# Designing a minibinder against PurS

A proline in a helix, offering a nonpolar ring and no backbone NH, marked the middle of this site on PurS, a subunit of bacterial phosphoribosylformylglycinamidine synthase. The binder was a helical miniprotein of 87 residues. All structures, and all verdicts on whether binding rose, fell or held, came from computation rather than experiment.

Target sequence: MARVVVDVMLKPEILDPQGQAIAGACSRLGFEGIEQVRQGKRFEVEVEGAVDEAKLADVRRLAETLLANTVIEEYSVRVED

Starting binder: SLELLLNHYAESLRAAQGPLWEELYKDYAEAVLESVEREAAEDEGSEGRRERIRELGRDFKERAADEDDRDAVADGLDELAERVAAQ

Structure prediction before any mutation:
């Protein structure tokens, strides 16, 4: 069994209000030097067998179809194991 | 589109499980207004449409500024998304 990780984030030009609120609260709460916070989703995709290029292409299609709204989000894909 | 973005914010807010909402809600409403203003500036419609979108953002902030109920703020975001889509 192998694991493919998909991280999904808002595109960098799009503001993340929860992250901005967290960053704004940081100095009030005693955290120094925190300039930006952005949140995202991590999906851990367990697959049978080895991860070859065909499997990676399948996972990218999964990401574009079910995991990310590509109008406002971007994703990255990497193999663990 | 701004409608999709606002619906995304509502979904993301409902999913948050952290204990700190009481520390964040005032800053959150201001950040949403900032996002609406940025998106209105990039909108290709008329200046009248852009101003109506900004007004809707300000109305949201006014209602959300004292609202510490996370689910109510998320409902307000979906309502804002509907109003923006109607412009």
């Amino acid at each position: 069994m192998a694991r493919v990780v998909v991280d999904v984030m808002l595109k960098p030009e799009i503001l993340d209000p929860q992250g901005q609120a967290i960053a704004g609260a940081c100095s009030r709460l005693g955290f120094e030097g925190i300039e930006q916070v952005r949140q995202g989703k991590r999906f851990e995709v367990e697959v049978e067998g080895a991860v070859d290029e065909a499997k990676l292409a399948d996972v990218r299609r999964l990401a574009e179809t079910l995991l990310a709204n590509t109008v406002i989000e971007e994703y990255s894909v990497r193999v663990e194991d | 589109s701004l409608e999709l973005l606002l619906n995304h914010y509502a979904e993301s807010l409902r999913a948050a499980q952290g204990p700190l909402w009481e520390e964040l809600y005032k800053d959150y409403a201001e950040a949403v207004l900032e996002s609406v203003e940025r998106e209105a500036a990039e909108d290709e419609g008329s200046e009248g449409r852009r101003e109506r979108i900004r007004e809707l953002g300000r109305d949201f902030k006014e209602r959300a500024a004292d609202e510490d109920d996370r689910d109510a703020v998320a409902d307000g975001l979906d309502e804002l998304a509907e109003r923006v889509a109607a412009q």

That proline was target P17, initially surrounded by binder Y9, Y28, A31 and V32. The binder's first helix also reached target L10, I14 and I72, while its second ran past target L15, Q20, A21, I22 and R28. Each trial was built on, and compared with, the best design so far.

## Trial 1: Y25R

Y25R was predicted to strengthen binding and was carried forward. Neither side chain at this second-helix position made steady contact with the target. Binder E23 gained a salt bridge to target R28, so the benefit may have been indirect.

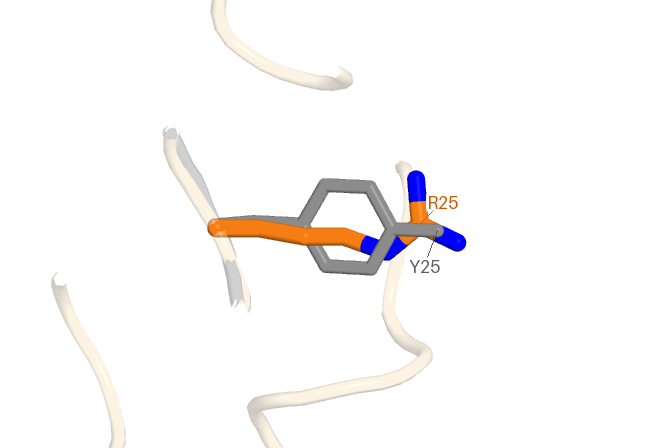
Y25R, with the old side chain gray and the new one orange; target residues, blue in close-ups, are too distant to appear here. The close-ups each come from a single predicted structure, whose polar contacts are dashed; some don't hold up in repeat predictions, and the text doesn't count them.

## Trial 2: L4M + A16M

Computed binding held about level with L4M + A16M, and the pair was dropped. Binder M4 lay against target V71, as leucine had. In the loop, M16 reached target Q18, which alanine had only grazed, but binder L13 lost its packing there, perhaps cancelling any gain.

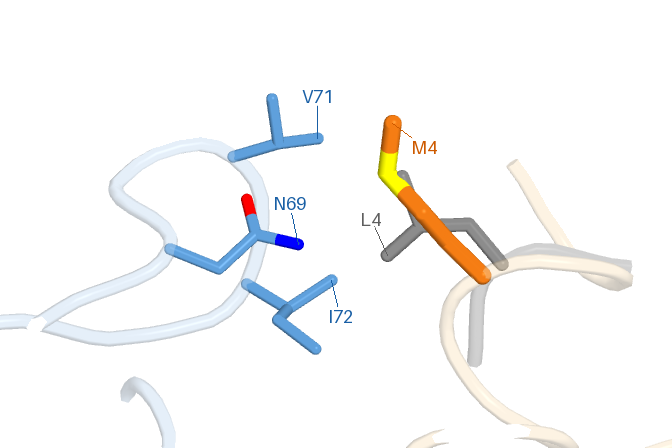
L4M beside target N69, V71 and I72.

## Trial 3: E23M + L24I

E23M + L24I also left predicted binding essentially unchanged and was not kept. Binder M23 gave up the salt bridge to target R28, retained the backbone hydrogen bond, and packed against target A25 as well as L29. Binder I24 added target Q18 to its contacts with A21 and I22. Extra packing may have offset the lost charge pair.

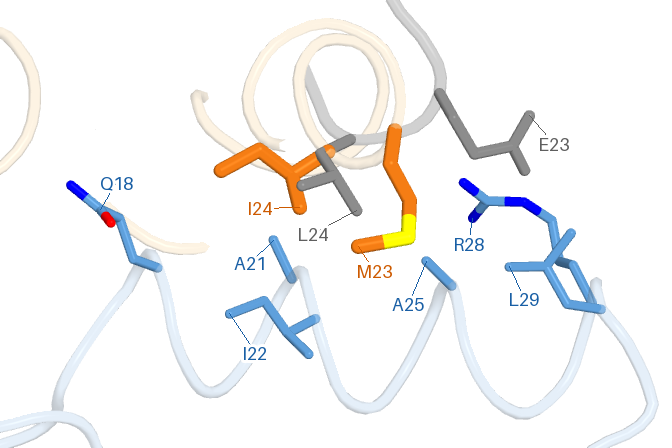
E23M + L24I among target Q18, A21, I22, A25, R28 and L29.

## Trial 4: V32A + R38A

V32A + R38A was predicted to weaken binding severely and was discarded. No reliable bound arrangement emerged. Binder V32 had rested on target P17, whereas R38 only brushed target E13 and L15. Lost cover over the proline was a plausible cause, though neither substitution was tested alone.

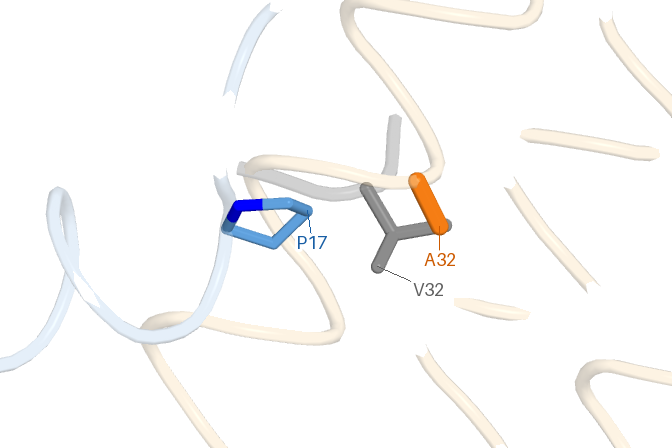
V32A near target P17, with the variant laid onto the earlier design's pose.

## Trial 5: D66G

Computed binding went down with D66G, which was rejected. This loop position had no steady target contact in either form, yet binder L13 stopped packing against target Q18. Glycine may have loosened the binder's fold, but the contacts did not establish a cause.

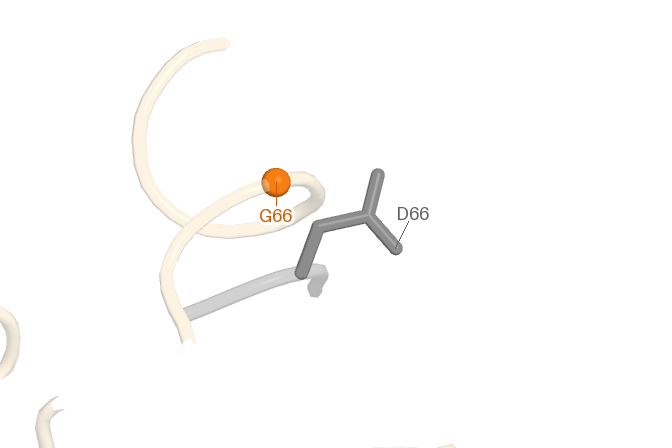
D66G, with no target residue close enough to draw.

## Trial 6: E34G

E34G sent computed binding sharply down and was dropped. Binder E34 had packed against target L15 and hydrogen-bonded to target Q20; glycine lost the bond and nearly all the packing. Glutamate probably suited this spot by pairing a nonpolar stem with a polar tip, and glycine also tends to destabilize helices.

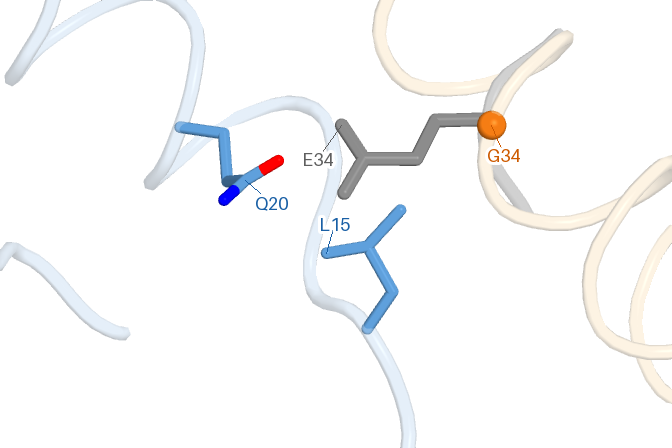
E34G beside target L15 and Q20.

## Trial 7: L4M + G18Y

L4M + G18Y was predicted to strengthen binding, and both substitutions were carried forward. Binder M4 now touched target I72 as well as V71. In the loop, where glycine had made no steady contact, binder Y18 packed against target Q18 and I22 and hydrogen-bonded to that glutamine. Since L4M had appeared in a neutral pair, tyrosine was the likelier contributor, although this trial could not separate them.

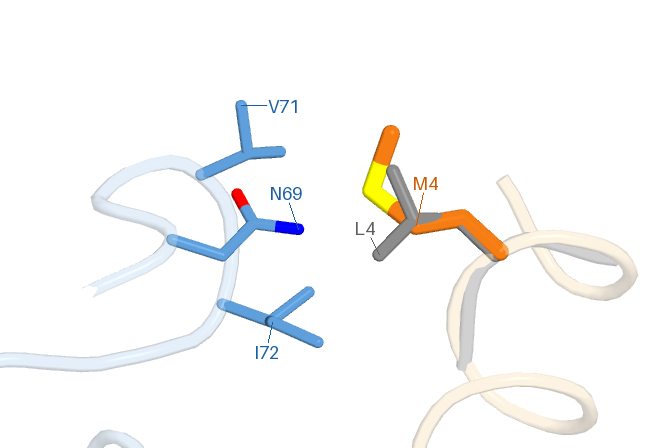
L4M with target N69, V71 and I72.

## Trial 8: L13A + A31V

With L13A + A31V, computed binding fell steeply, and the pair was discarded. Shortening binder L13 removed most of its contact with target Q18. Binder V31 added target L15 to its contacts with P17 and Q20, while binder E34 lost its hydrogen bond to Q20. A gap at one position, crowding at the other, or both could have been responsible.

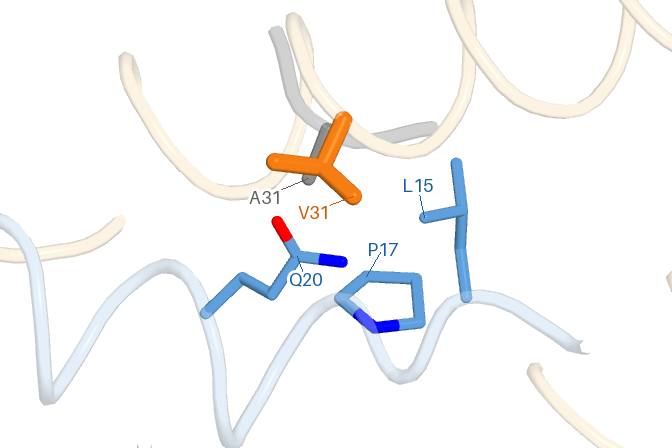
A31V beside target L15, P17 and Q20.

## Trial 9: L13E + R38K

A large predicted weakening followed L13E + R38K, which was not kept. Binder E13 replaced leucine's packing on target Q18 with a hydrogen bond, and binder K38 bonded to the backbone of target E13. Meanwhile, hydrogen bonds from binder H8 to target E73 and binder S12 to target Q39 disappeared. Together with the previous trial, this suggested a preference for nonpolar bulk at binder position 13, without isolating it.

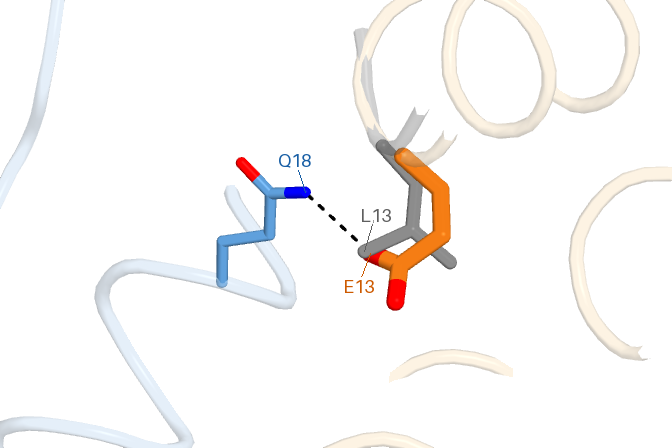
L13E next to target Q18.

## Trial 10: Y18Q + Y28K

Y18Q + Y28K was predicted to weaken binding drastically and was rejected. The variant could not be placed confidently on the target. Both binder rings had packed against target Q18, with Y18 also covering I22 and Y28 covering P17. Flexible polar chains probably replaced those broad surfaces poorly, though each substitution's share was unknown.

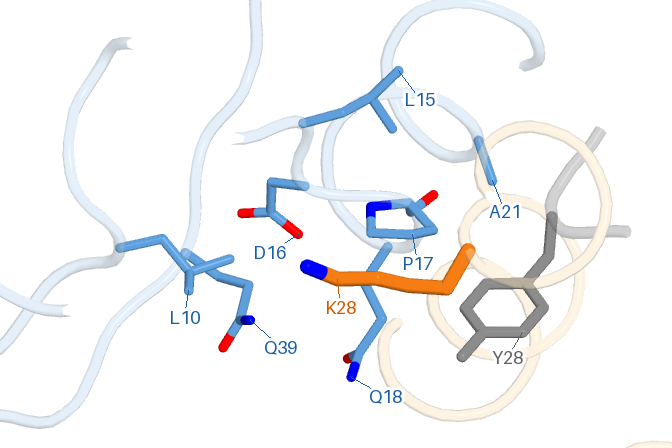
Y28K laid onto the earlier design's pose, with target L10, L15, D16, P17, Q18, A21 and Q39.

## Trial 11: E39V + R70E

Computed binding went up with E39V + R70E, and both were carried forward. These binder positions, in the second and fourth helices, made no steady target contact before or after. Binder L13 gained a backbone hydrogen bond to target Q18, hinting at a small repositioning, but the contacts did not reveal how either substitution might have acted.

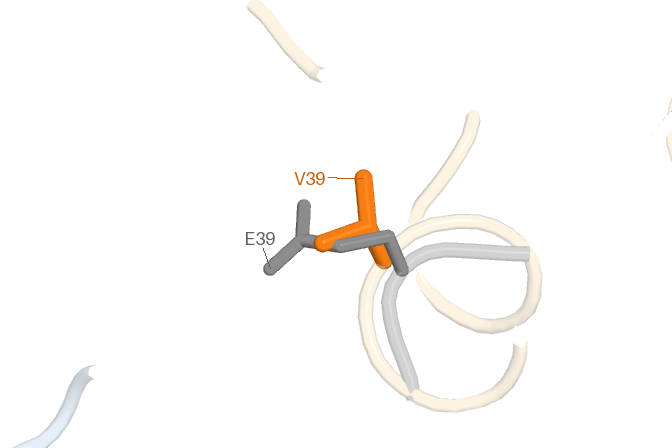
E39V, with no target residue near enough to show.

## Trial 12: L5Q

L5Q made no appreciable difference to predicted binding, so leucine stayed. Both binder side chains lay against target I14. Glutamine's methylene groups apparently supplied enough packing despite its polar end.

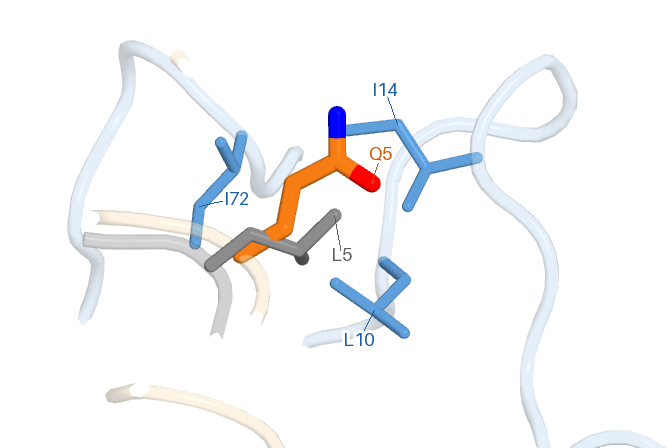
L5Q near target L10, I14 and I72.

## Trial 13: Y9W

Y9W was predicted to weaken binding and was dropped. Binder Y9 had packed against target P17 and hydrogen-bonded to the backbone of target L15. Tryptophan kept the packing but lost the bond, and new packing elsewhere did not compensate. The larger ring seemed unable to do both jobs.

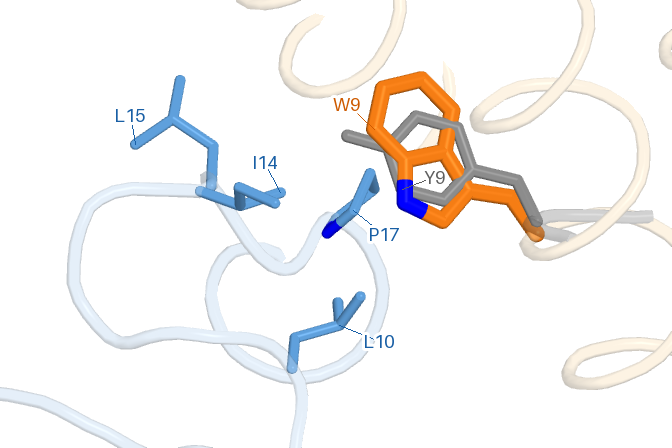
Y9W among target L10, I14, L15 and P17.

## Trial 14: L24Y + D27Q

Computed binding declined with L24Y + D27Q, and neither was retained. Binder Y24 touched target A21 and I22, as leucine had. Binder Q27 traded the salt bridge with target R28 for hydrogen bonds to the backbone of target G24 and A25. Other bonds formed, including a salt bridge from binder E23 to R28, but binder H8 and S12 lost their hydrogen bonds. The changes may have shifted the first helix unfavorably.

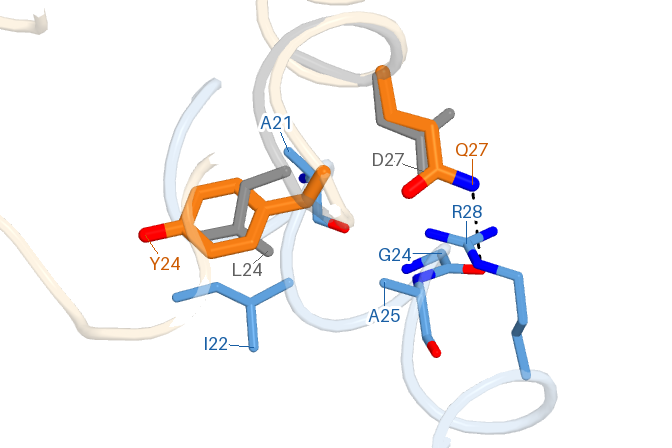
L24Y + D27Q with target A21, I22, G24, A25 and R28.

## Trial 15: Y18W

Y18W lowered computed binding greatly and was rejected. Binder W18 still packed against target Q18 and I22, but the hydrogen bonds to that glutamine from both this position and the binder L13 backbone vanished. Aromatic bulk alone appeared insufficient, pointing to tyrosine's shape and hydroxyl.

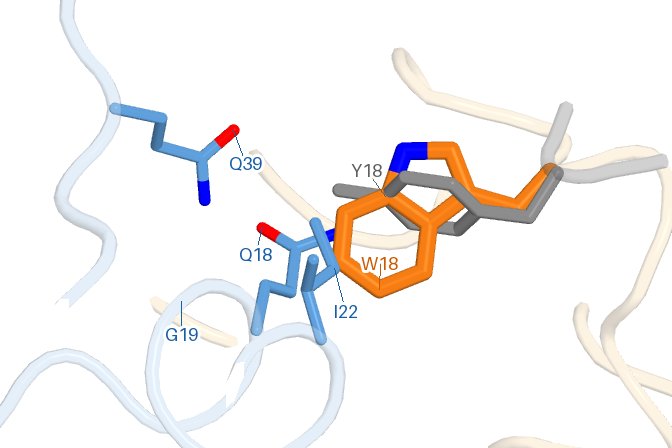
Y18W near target Q18, G19, I22 and Q39.

## Trial 16: Y28F

Predicted binding stayed about the same with Y28F, so tyrosine remained. Binder F28 preserved the packing on target P17 and Q18, while a backbone hydrogen bond to Q18 moved from binder L13 to S12. Here the ring seemed sufficient without its hydroxyl.

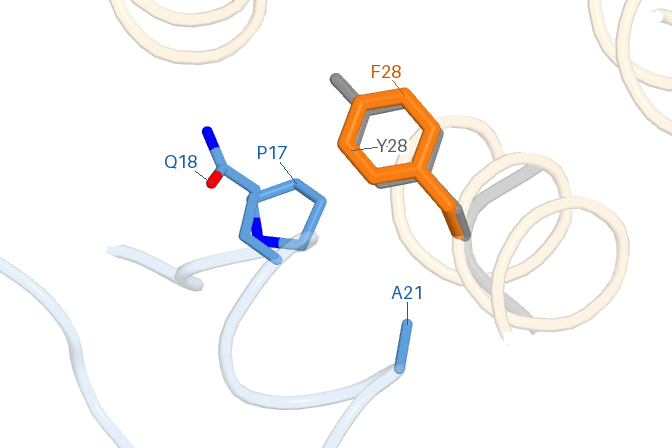
Y28F beside target P17, Q18 and A21.

## Trial 17: Y9R

Y9R was predicted to weaken binding greatly and was discarded. Arginine kept both the hydrogen bond to the target L15 backbone and the packing on target P17. However, binder H8 lost contact with target L10, and binder L5 moved from target I14 to I72. Given the tryptophan result, this position probably needed tyrosine's particular fit as well as a hydrogen-bond donor.

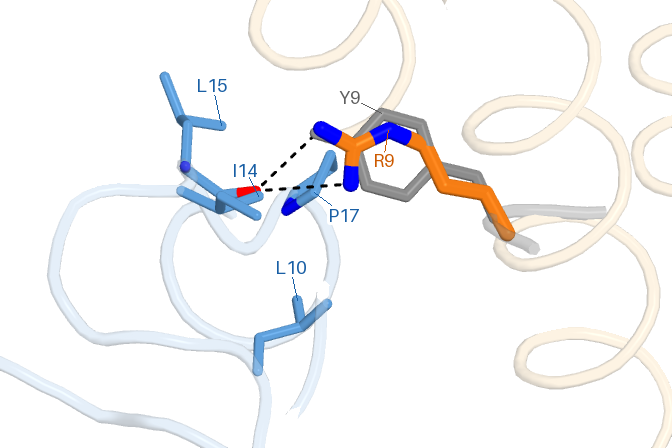
Y9R among target L10, I14, L15 and P17.

## Trial 18: Y18F + D27S

Computed binding dropped heavily with Y18F + D27S, which was not kept. Binder F18 retained its packing but lost the hydrogen bond to target Q18, as did the binder L13 backbone. Binder S27 still touched target A21 but lost the salt bridge to target R28, although binder E23 formed one. The pattern echoed Y18W, but either substitution could have contributed.

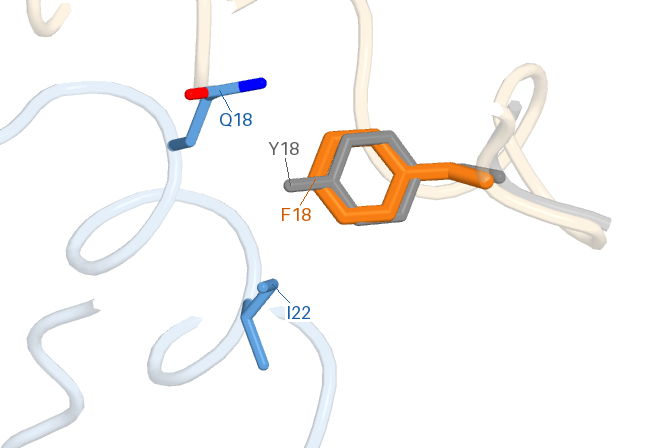
Y18F next to target Q18 and I22.

## The final design

The best design overall came from trial 11 and carried L4M + G18Y + Y25R + E39V + R70E. It had a confidently modelled interface and was predicted to bind far more strongly than the start.

Final binder: SLEMLLNHYAESLRAAQYPLWEELRKDYAEAVLESVERVAAEDEGSEGRRERIRELGRDFKERAADEDDEDAVADGLDELAERVAAQ

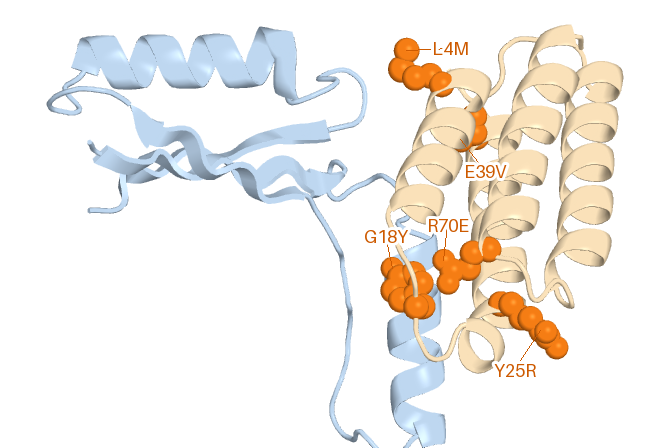
The final complex, with the target pale blue, the binder pale orange and side chains that differ from the start as orange spheres.

## What PurS asked of a binder

The predictions favored close packing around target P17 and Q18, supported by well-placed hydrogen bonds. Tyrosine was preferred at binder position 9, spanning target P17 and the L15 backbone, and at binder position 18, bonding to target Q18 while covering I22. Binder position 28 accepted tyrosine or phenylalanine, and position 34 favored glutamate over glycine against target L15 and Q20.

Paired substitutions gave less certain support for keeping binder L13, a small A31, a nonpolar V32 and an acidic D27 facing target R28. Binder H8 and S12 supplied hydrogen bonds that were lost in some variants with weaker computed binding. Position 5 tolerated glutamine, and position 23 accepted methionine alongside I24.

The predictions argued against tryptophan at binder positions 9 and 18, arginine at 9, and glycine at 34 or 66. They also favored keeping R25 and the V39 and E70 pair, although none of these steadily touched the target.